# Nanobody variants against a YgiT-type zinc finger protein

A phenylalanine on one strand of the target, a YgiT-type zinc finger protein from Myxococcota, lay where the nanobody's CDR2 and CDR3 loops met. Around it were strands bearing a tyrosine and several charged side chains, a proline-containing loop and a helical stretch facing CDR1. All structures and binding changes described here were computed, not observed.

Target sequence: MAKRARTIRREAERATDKLRQARMKLAALEPGGSPARPIELVSASVIEPHAASMPCAACGGTVRVDTHEARTFGAGDAPKRVRVVHVRCVACGTERDVYFSLDAALPS

Starting nanobody: QLQLVESGGGLVQAGGSMRLSCAASRNIVSYSMGWHRQAPGKQRELVAKIFFGYPEYADSVKGRFTISRDNTKNTVYLQMNSLKVEDTAVYYCAAAPGIRPFTYWGQGTQVTVSS

The two are predicted to dock like this:
């Protein structure tokens, strides 16, 4: 059965949205995708450049850093100090956070 | 956009329990999710929020309310135990990407606690 062009376009849009959602879900499981698995870096000065170098999780485009803050996750048991960088894709507008931690002391 | 629909509200006697649900229209794994409430004549206040496995609660509900989420159902829950008359309010589900301020809001569900 041949489908109308409007119906085909709506189905393509839904499939594209499902793919974006799947990519964002997978990004949350990678290093830096959640506060439980931060990317470990040696200094704060490289955090924002590192975040900006990671392609948009949804479309692969260039991202820009909006904010950078330090947050503590967890209560009373094993609090984790994490740097949270909010990025926004300049191509598709997708936003997400990337999570970093600072390594311990430099090797001697 | 993200749409949020609350359910589970109603009338309950003081000391009772009730569970609110919030169904999201898309994946919420990387979202902050929260519950706010607004009693008549009062400002809307945060009740509980959760980001990944990290919940936070208002002092007035600690030990009585539990926020949880089921990412496979894109659903957030608020279990309310030991309910008091002062818990009477409209309860709103809220969401934001990451740890940003909440920008998505549901329509609200009424909770009425009778003495």
């Amino acid at each position: 059965m041949a489908k109308r062009a409007r119906t085909i376009r709506r189905e393509a849009e839904r499939a594209t949205d499902k793919l974006r959602q799947a990519r964002m879900k997978l990004a949350a499981l990678e290093p830096g995708g959640s506060p439980a698995r931060p990317i470990e870096l040696v200094s704060a000065s490289v955090i924002e450049p590192h975040a900006a170098s990671m392609p948009c999780a949804a479309c692969g485009g260039t991202v820009r850093v909006d904010t950078h803050e330090a947050r503590t996750f967890g209560a009373g048991d094993a609090p984790k100090r994490v740097r949270v960088v909010h990025v926004r894709c300049v191509a598709c507008g997708t936003e997400r956070d990337v999570y970093f931690s600072l390594d311990a002391a430099l090797p001697s | 956009q993200l749409q949020l629909v609350e359910s589970g509200g109603g009338l309950v006697q003081a000391g009772g329990s009730m569970r609110l649900s919030c169904a999201a229209s898309r994946n919420i794994v990387s979202y902050s999710m929260g519950w706010h409430r607004q009693a008549p004549g009062k400002q809307r206040e945060l009740v509980a929020k959760i980001f990944f496995g990290y919940p936070e609660y208002a002092d007035s509900v600690k030990g009585r309310f539990t926020i949880s989420r089921d990412n496979t159902k894109n659903t957030v829950y608020l279990q309310m135990n030991s309910l008091k008359v002062e818990d009477t309010a409209v309860y709103y589900c809220a969401a934001a990407p990451g740890i940003r301020p909440f920008t998505y809001w549901g329509q609200g569900t009424q909770v009425t606690v009778s003495s």

Numbering runs sequentially along each chain and follows no antibody scheme. Each mutant was made from the best design so far, the incumbent, and compared with it.

## 1. F51W

F51W in the nanobody gave what was predicted to be a poorer binder than the starting design. Phe51, in CDR2, had rested against the target's Pro35, Phe73 and Tyr99, a cluster of rings well suited to an aromatic partner. The mutant could not be placed reliably on the target. Tryptophan's double ring may have been too bulky, and phenylalanine stayed.

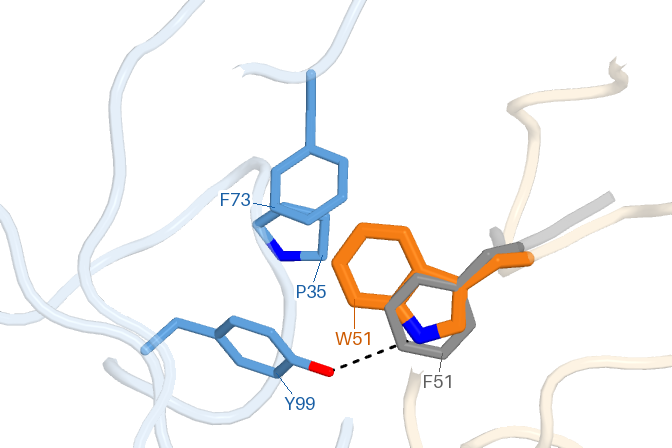
F51W beside target Pro35, Phe73 and Tyr99, with the old side chain in gray, the new one in orange and target residues in blue. Throughout, dashed lines are the polar contacts of just the one model drawn; some don't hold up in repeat predictions, and the text doesn't count them.

## 2. F51I+G98D+R100E

F51I+G98D+R100E yielded a looser binder in the model and was dropped. Besides losing the ring at position 51, it altered CDR3, where Gly98 had grazed target Asp97 and Arg100 had formed a salt bridge with target Glu95 and a hydrogen bond with target His86. No dependable pose emerged. Placing acids near acids plausibly caused repulsion, though no single mutation could be blamed.

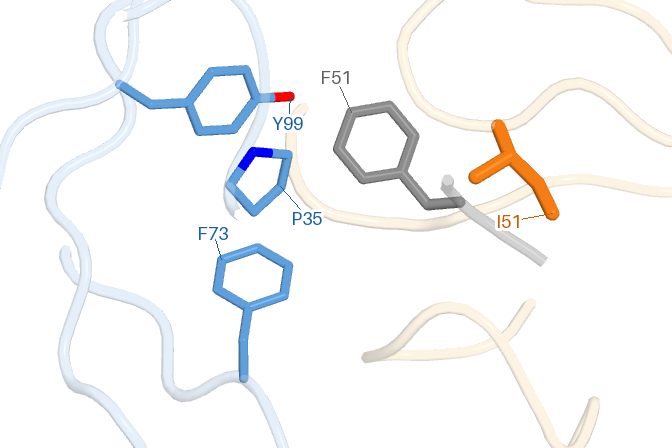
F51I with target Pro35, Phe73 and Tyr99.

## 3. F51V

The F51V mutant's affinity was estimated to be lower than the incumbent's, so it was set aside. Its binding geometry was uncertain, but a short, branched valine probably could not span the target's Pro35, Phe73 and Tyr99 as phenylalanine had. Hydrophobicity alone seemed insufficient here.

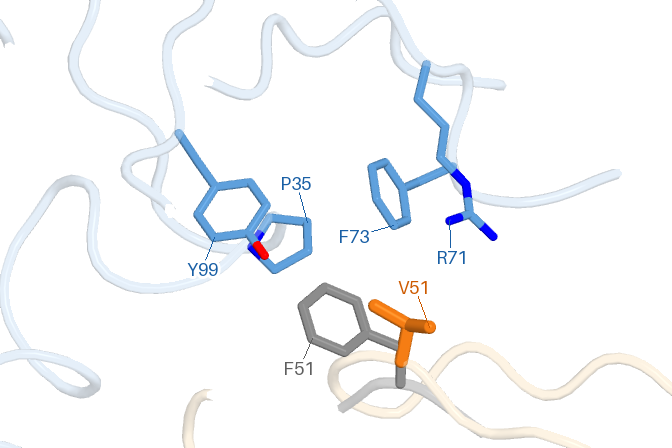
F51V with target Pro35, Arg71, Phe73 and Tyr99.

## 4. S30T

S30T in CDR1 made for a better predicted binder, which became the incumbent. Serine and threonine both only brushed Ala28 on the target's helical stretch, so that contact did not explain the gain. Threonine keeps the hydroxyl and adds a methyl branch, which might have steadied the loop.

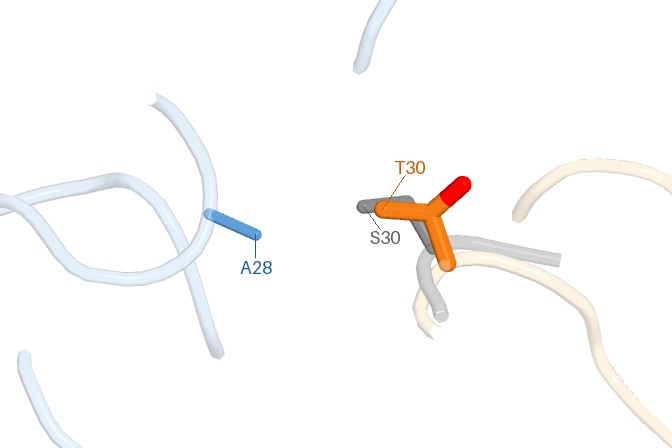
S30T next to target Ala28.

## 5. N27S+Y54R+R100K

Applied to the new incumbent, N27S+Y54R+R100K yielded a far looser predicted binder and was rejected. In that incumbent, Asn27 lightly touched target Gln21 and Lys25, Tyr54 lay against target Pro35, Phe73 and Gly74, and Arg100 paired with target Glu95. The mutant had no trustworthy pose. Trading a ring for a flexible cation on a largely nonpolar patch was one possible cause, inseparable from the other mutations.

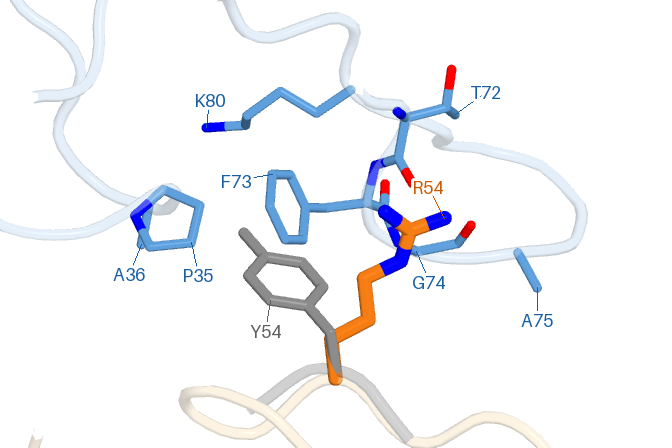
Y54R, overlaid on the earlier design's pose, near target Pro35, Phe73, Gly74 and Lys80.

## 6. Y54W

The estimated affinity of Y54W fell below the incumbent's, and tyrosine was retained. This CDR2 side chain had covered the target's Pro35, Phe73 and Gly74, and no reliable arrangement was found for its replacement. Tryptophan is also aromatic, so its larger outline or the missing hydroxyl may have mattered.

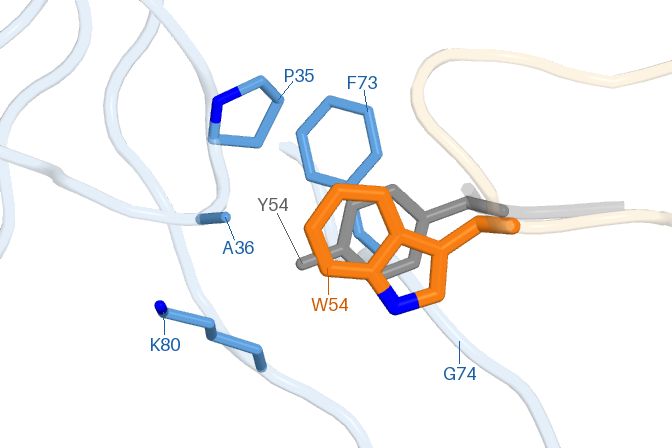
Y54W with target Pro35, Ala36, Phe73, Gly74 and Lys80.

## 7. R26Q+F51M+R100Q

With R26Q+F51M+R100Q, the nanobody was predicted to be a much poorer binder, and the incumbent stood. Arg26 had leaned on target Gln21, Phe51 on the ring cluster, and Arg100 had been salt-bridged to target Glu95. The new contacts could not be determined. Glutamine cannot form that ion pair and methionine lacks a flat face, so several losses may have added up.

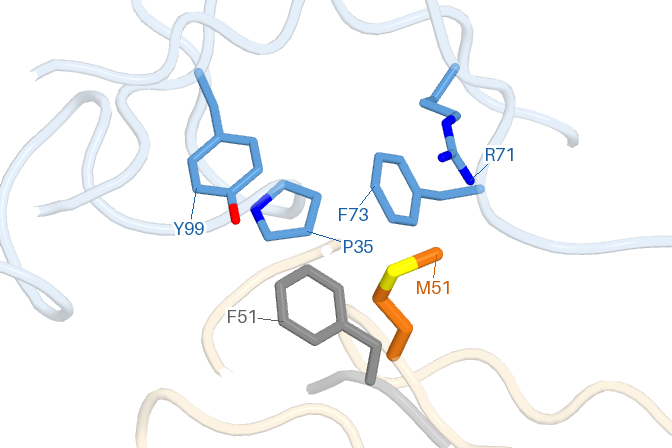
F51M, superimposed on the earlier design's pose, with target Pro35, Arg71, Phe73 and Tyr99.

## 8. R26Y

R26Y yielded a binder computed to be about equivalent to the incumbent. Tyrosine sat against the target's Gln21 just as arginine had, suggesting that this CDR1 contact needed some side-chain surface more than a positive charge. Arg26 was kept.

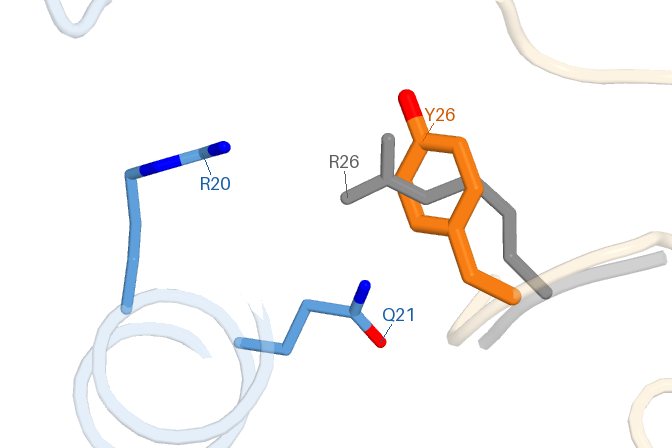
R26Y beside target Arg20 and Gln21.

## 9. Y54D

The Y54D mutant's affinity was estimated to be far lower than the incumbent's, and it went no further. It had no well-defined pose. Aspartate would offer little surface to the target's Pro35, Phe73 and Gly74, and its charge would be costly to bury, which may be why it fared worse than tryptophan.

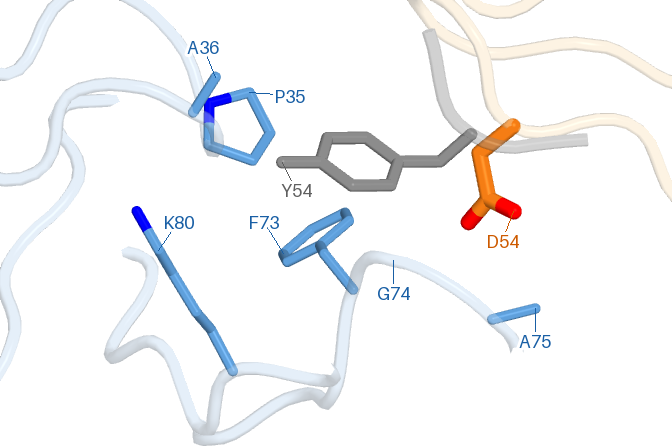
Y54D among target Pro35, Phe73, Gly74 and Lys80.

## 10. F51Y+I99L+R100T

F51Y+I99L+R100T produced a better binder by prediction, and all three mutations were carried forward. Tyr51 gave up contact with target Pro35 but stayed against target Phe73 and Tyr99, adding hydrogen bonds to the target's Asp97 and Tyr99. Binder Ile99 had touched target Glu69, Arg71, Phe73 and Val84. Of these, leucine kept only Arg71, and the backbone hydrogen bond to target Asp97 persisted. Thr100 rested on target His86, and the salt bridge to Glu95 was gone.

Elsewhere, binder Phe52 reached target Tyr99 and binder Pro97 reached target Glu95, while binder Val29 left target Lys25. The new hydrogen bonds were an attractive explanation, but this mutant alone could not assign credit.

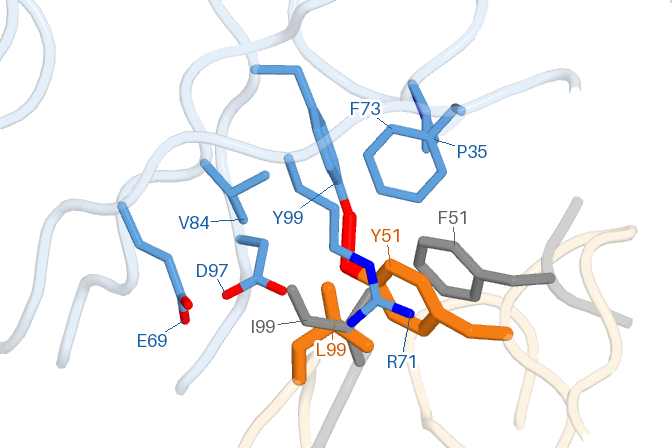
I99L and F51Y with target Pro35, Glu69, Arg71, Phe73, Val84, Asp97 and Tyr99.

## 11. Y51E

Y51E, applied to this incumbent, yielded a much looser modelled binder and was discarded. No convincing pose was obtained. Glutamate can accept hydrogen bonds, but it lacks the ring that had met target Phe73 and Tyr99, and its charge would probably be repelled by target Asp97.

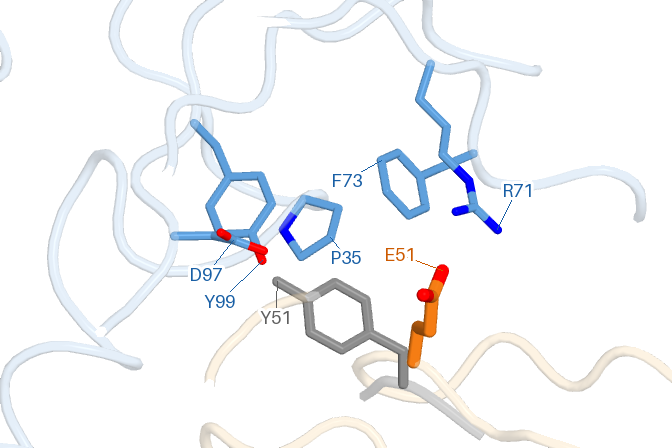
Y51E, laid onto the earlier design's pose, with target Pro35, Arg71, Phe73, Asp97 and Tyr99.

## 12. Y51F

The affinity of the Y51F reversion was estimated to be far below the incumbent's, so Tyr51 stayed. Only the hydroxyl was removed, the group able to make the hydrogen bonds to target Asp97 and Tyr99, yet the complex could no longer be modelled with confidence. This isolated position 51: alongside binder Leu99 and Thr100, a polar group on the ring appeared to matter greatly.

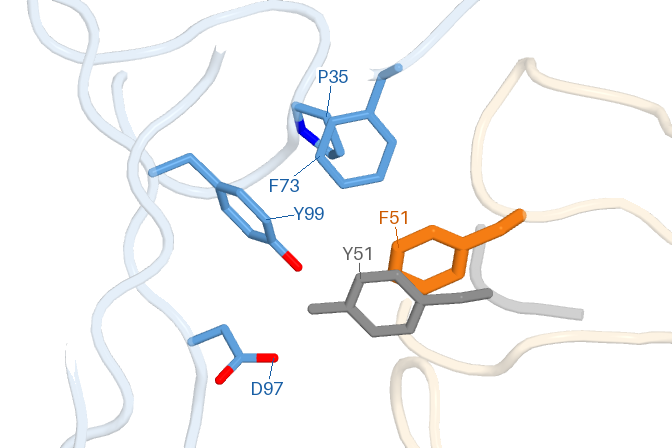
Y51F with target Pro35, Phe73, Asp97 and Tyr99.

## 13. Y51V+F52N+L99V

Y51V+F52N+L99V left the nanobody a far poorer predicted binder and was not adopted. It removed both Tyr51 and its neighbour Phe52, which had lain across target Ser34, Pro35 and Tyr99, and shortened the leucine touching target Arg71. The mutant's placement was unresolved. Losing adjacent CDR2 rings was a likely burden, although the individual effects were not separated.

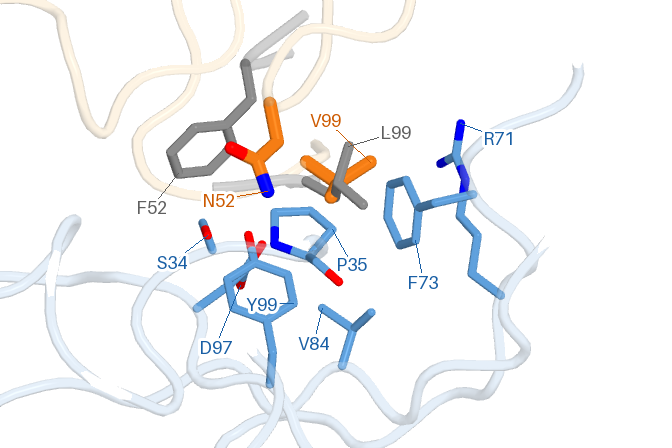
F52N and L99V, overlaid on the earlier design's pose, with target Ser34, Pro35, Arg71, Phe73, Val84, Asp97 and Tyr99.

## 14. G98L

G98L yielded a far looser binder in the calculation, and glycine remained. This CDR3 residue had only skimmed target Asp97, so lost contacts did not account for the result, and there was no reliable pose to inspect. Leucine may have lacked room, or the loop may have needed glycine's backbone freedom to position the adjacent hydrogen bond from binder Leu99.

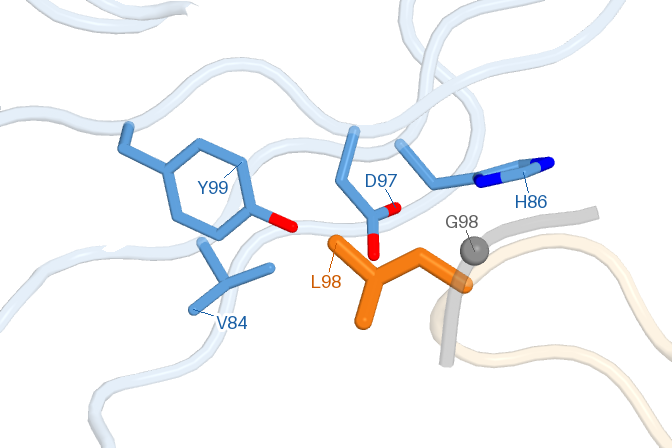
G98L, placed on the earlier design's pose, with target Val84, His86, Asp97 and Tyr99.

## 15. T100N

The T100N mutant's estimated affinity was much lower than the incumbent's, and it was dropped. Thr100 had nestled against target His86, while asparagine's contacts could not be established. The two are similar in size, so threonine's methyl group or branched shape may have suited the histidine ring better than a more polar amide.

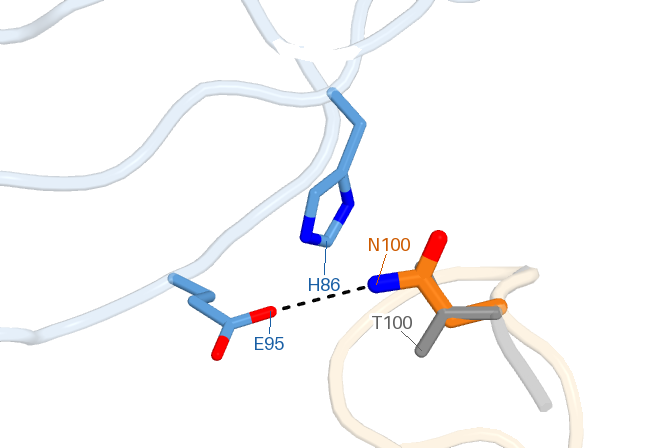
T100N beside target His86 and Glu95.

## 16. L99H

L99H in CDR3 was predicted to be on par with the incumbent. Like leucine, histidine lay against target Arg71 and kept the backbone hydrogen bond to target Asp97, and binder Val29 regained its contact with target Lys25. A main-chain bond needs no particular side chain, which may explain the tolerance. Leucine was retained.

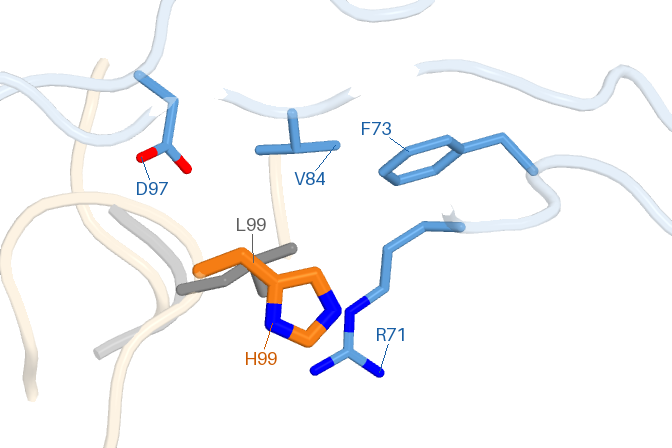
L99H with target Arg71, Phe73, Val84 and Asp97.

## 17. F52V

F52V yielded what was expected to be a much looser binder, leaving the incumbent unchanged. Phe52 had stretched from Ser34 and Pro35 in the target's loop to Tyr99 on its strand. The mutant gave no credible pose, and valine was presumably too short to bridge those surfaces.

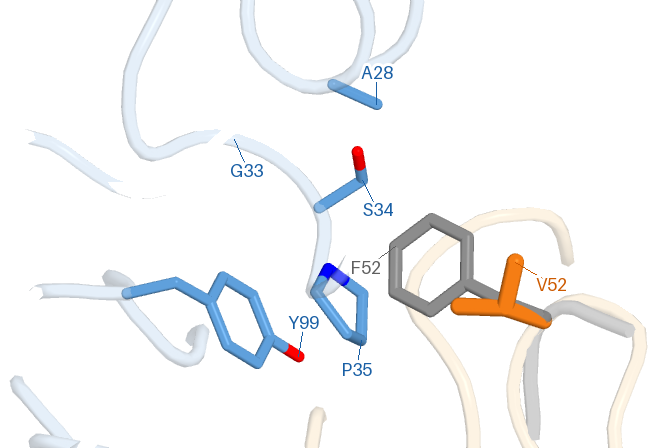
F52V, superimposed on the earlier design's pose, with target Ala28, Gly33, Ser34, Pro35 and Tyr99.

## 18. E56Q

The affinity of E56Q was estimated to be far lower than the incumbent's, so glutamate stayed. Glu56, in CDR2, had no consistent target contact and the mutant had no settled pose, so the contacts left the loss unexplained. Neutralizing the acid might have weakened a longer-range attraction to the target's nearby Arg71.

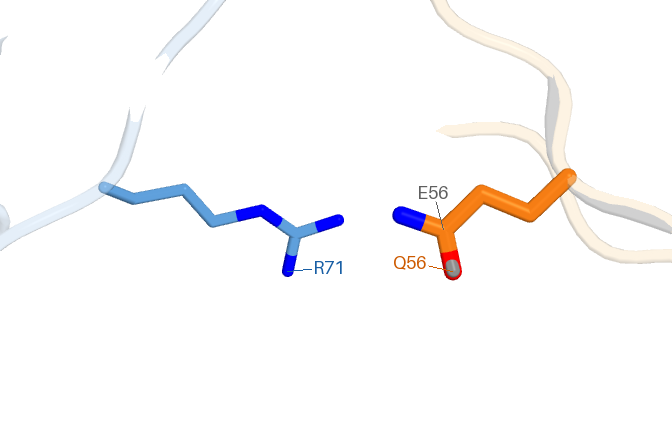
E56Q, laid onto the earlier design's pose, near target Arg71.

## 19. Y51H

Y51H in CDR2 gave a far better predicted binder and became the incumbent. His51 kept the hydrogen bond to target Tyr99 but lost tyrosine's bond to target Asp97 and its packing against target Phe73 and Tyr99. Meanwhile, binder Pro97 gained contact with target His86. The sparser contacts at position 51 did not explain so large a gain. Perhaps the smaller ring preserved the useful polar bond while letting the loops settle closer.

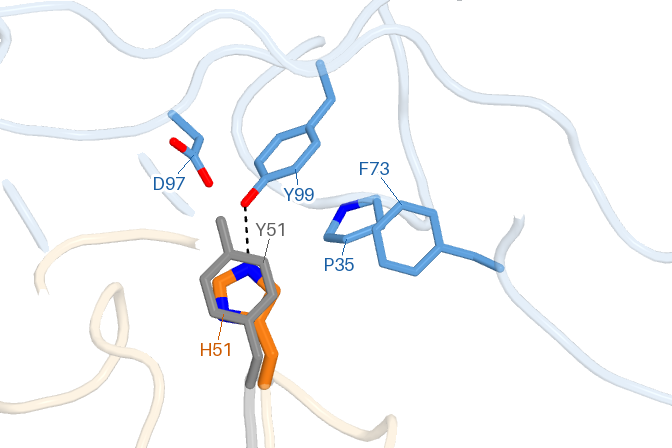
Y51H with target Pro35, Phe73, Asp97 and Tyr99.

## The best design and what the target favored

The best design overall carried S30T+F51H+I99L+R100T relative to the start and was predicted to bind far better, with a confidently modelled interface.

Final nanobody: QLQLVESGGGLVQAGGSMRLSCAASRNIVTYSMGWHRQAPGKQRELVAKIHFGYPEYADSVKGRFTISRDNTKNTVYLQMNSLKVEDTAVYYCAAAPGLTPFTYWGQGTQVTVSS

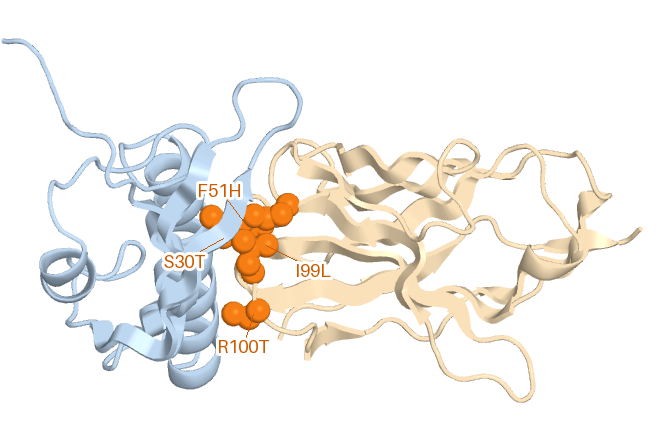
The whole final complex, with the target in pale blue, the binder in pale orange and side chains that differ from the start as orange spheres.

The predictions favored three rings in CDR2. Position 51 did best with a compact ring able to hydrogen-bond to target Tyr99, with histidine ahead of tyrosine and tyrosine ahead of phenylalanine. Phe52 covered target Ala28, Ser34, Pro35 and Tyr99 in the final model, while Tyr54 covered target Pro35, Phe73 and Gly74. An acid was preferred at position 56, where the final salt bridge to target Arg71 supported an electrostatic role. Binder Lys49 placed a like charge near that arginine but was never varied.

In CDR3, the models favored glycine at 98, a backbone hydrogen bond from position 99 to target Asp97, and threonine at 100 against target His86, with binder Pro97 resting on target His86 and Glu95. Position 99 accepted leucine or histidine. In CDR1, threonine was preferred to serine at 30. Arg26 ended up paired with target Asp17 and Asn27 lay against target Gln21 and Lys25, although tyrosine had served about as well at 26 in an earlier design.

The predictions argued against replacing the CDR2 rings with small aliphatic or acidic side chains, and against tryptophan at 51 or 54. They also disfavored neutralizing Glu56, adding bulk at 98 and exchanging Thr100 for asparagine.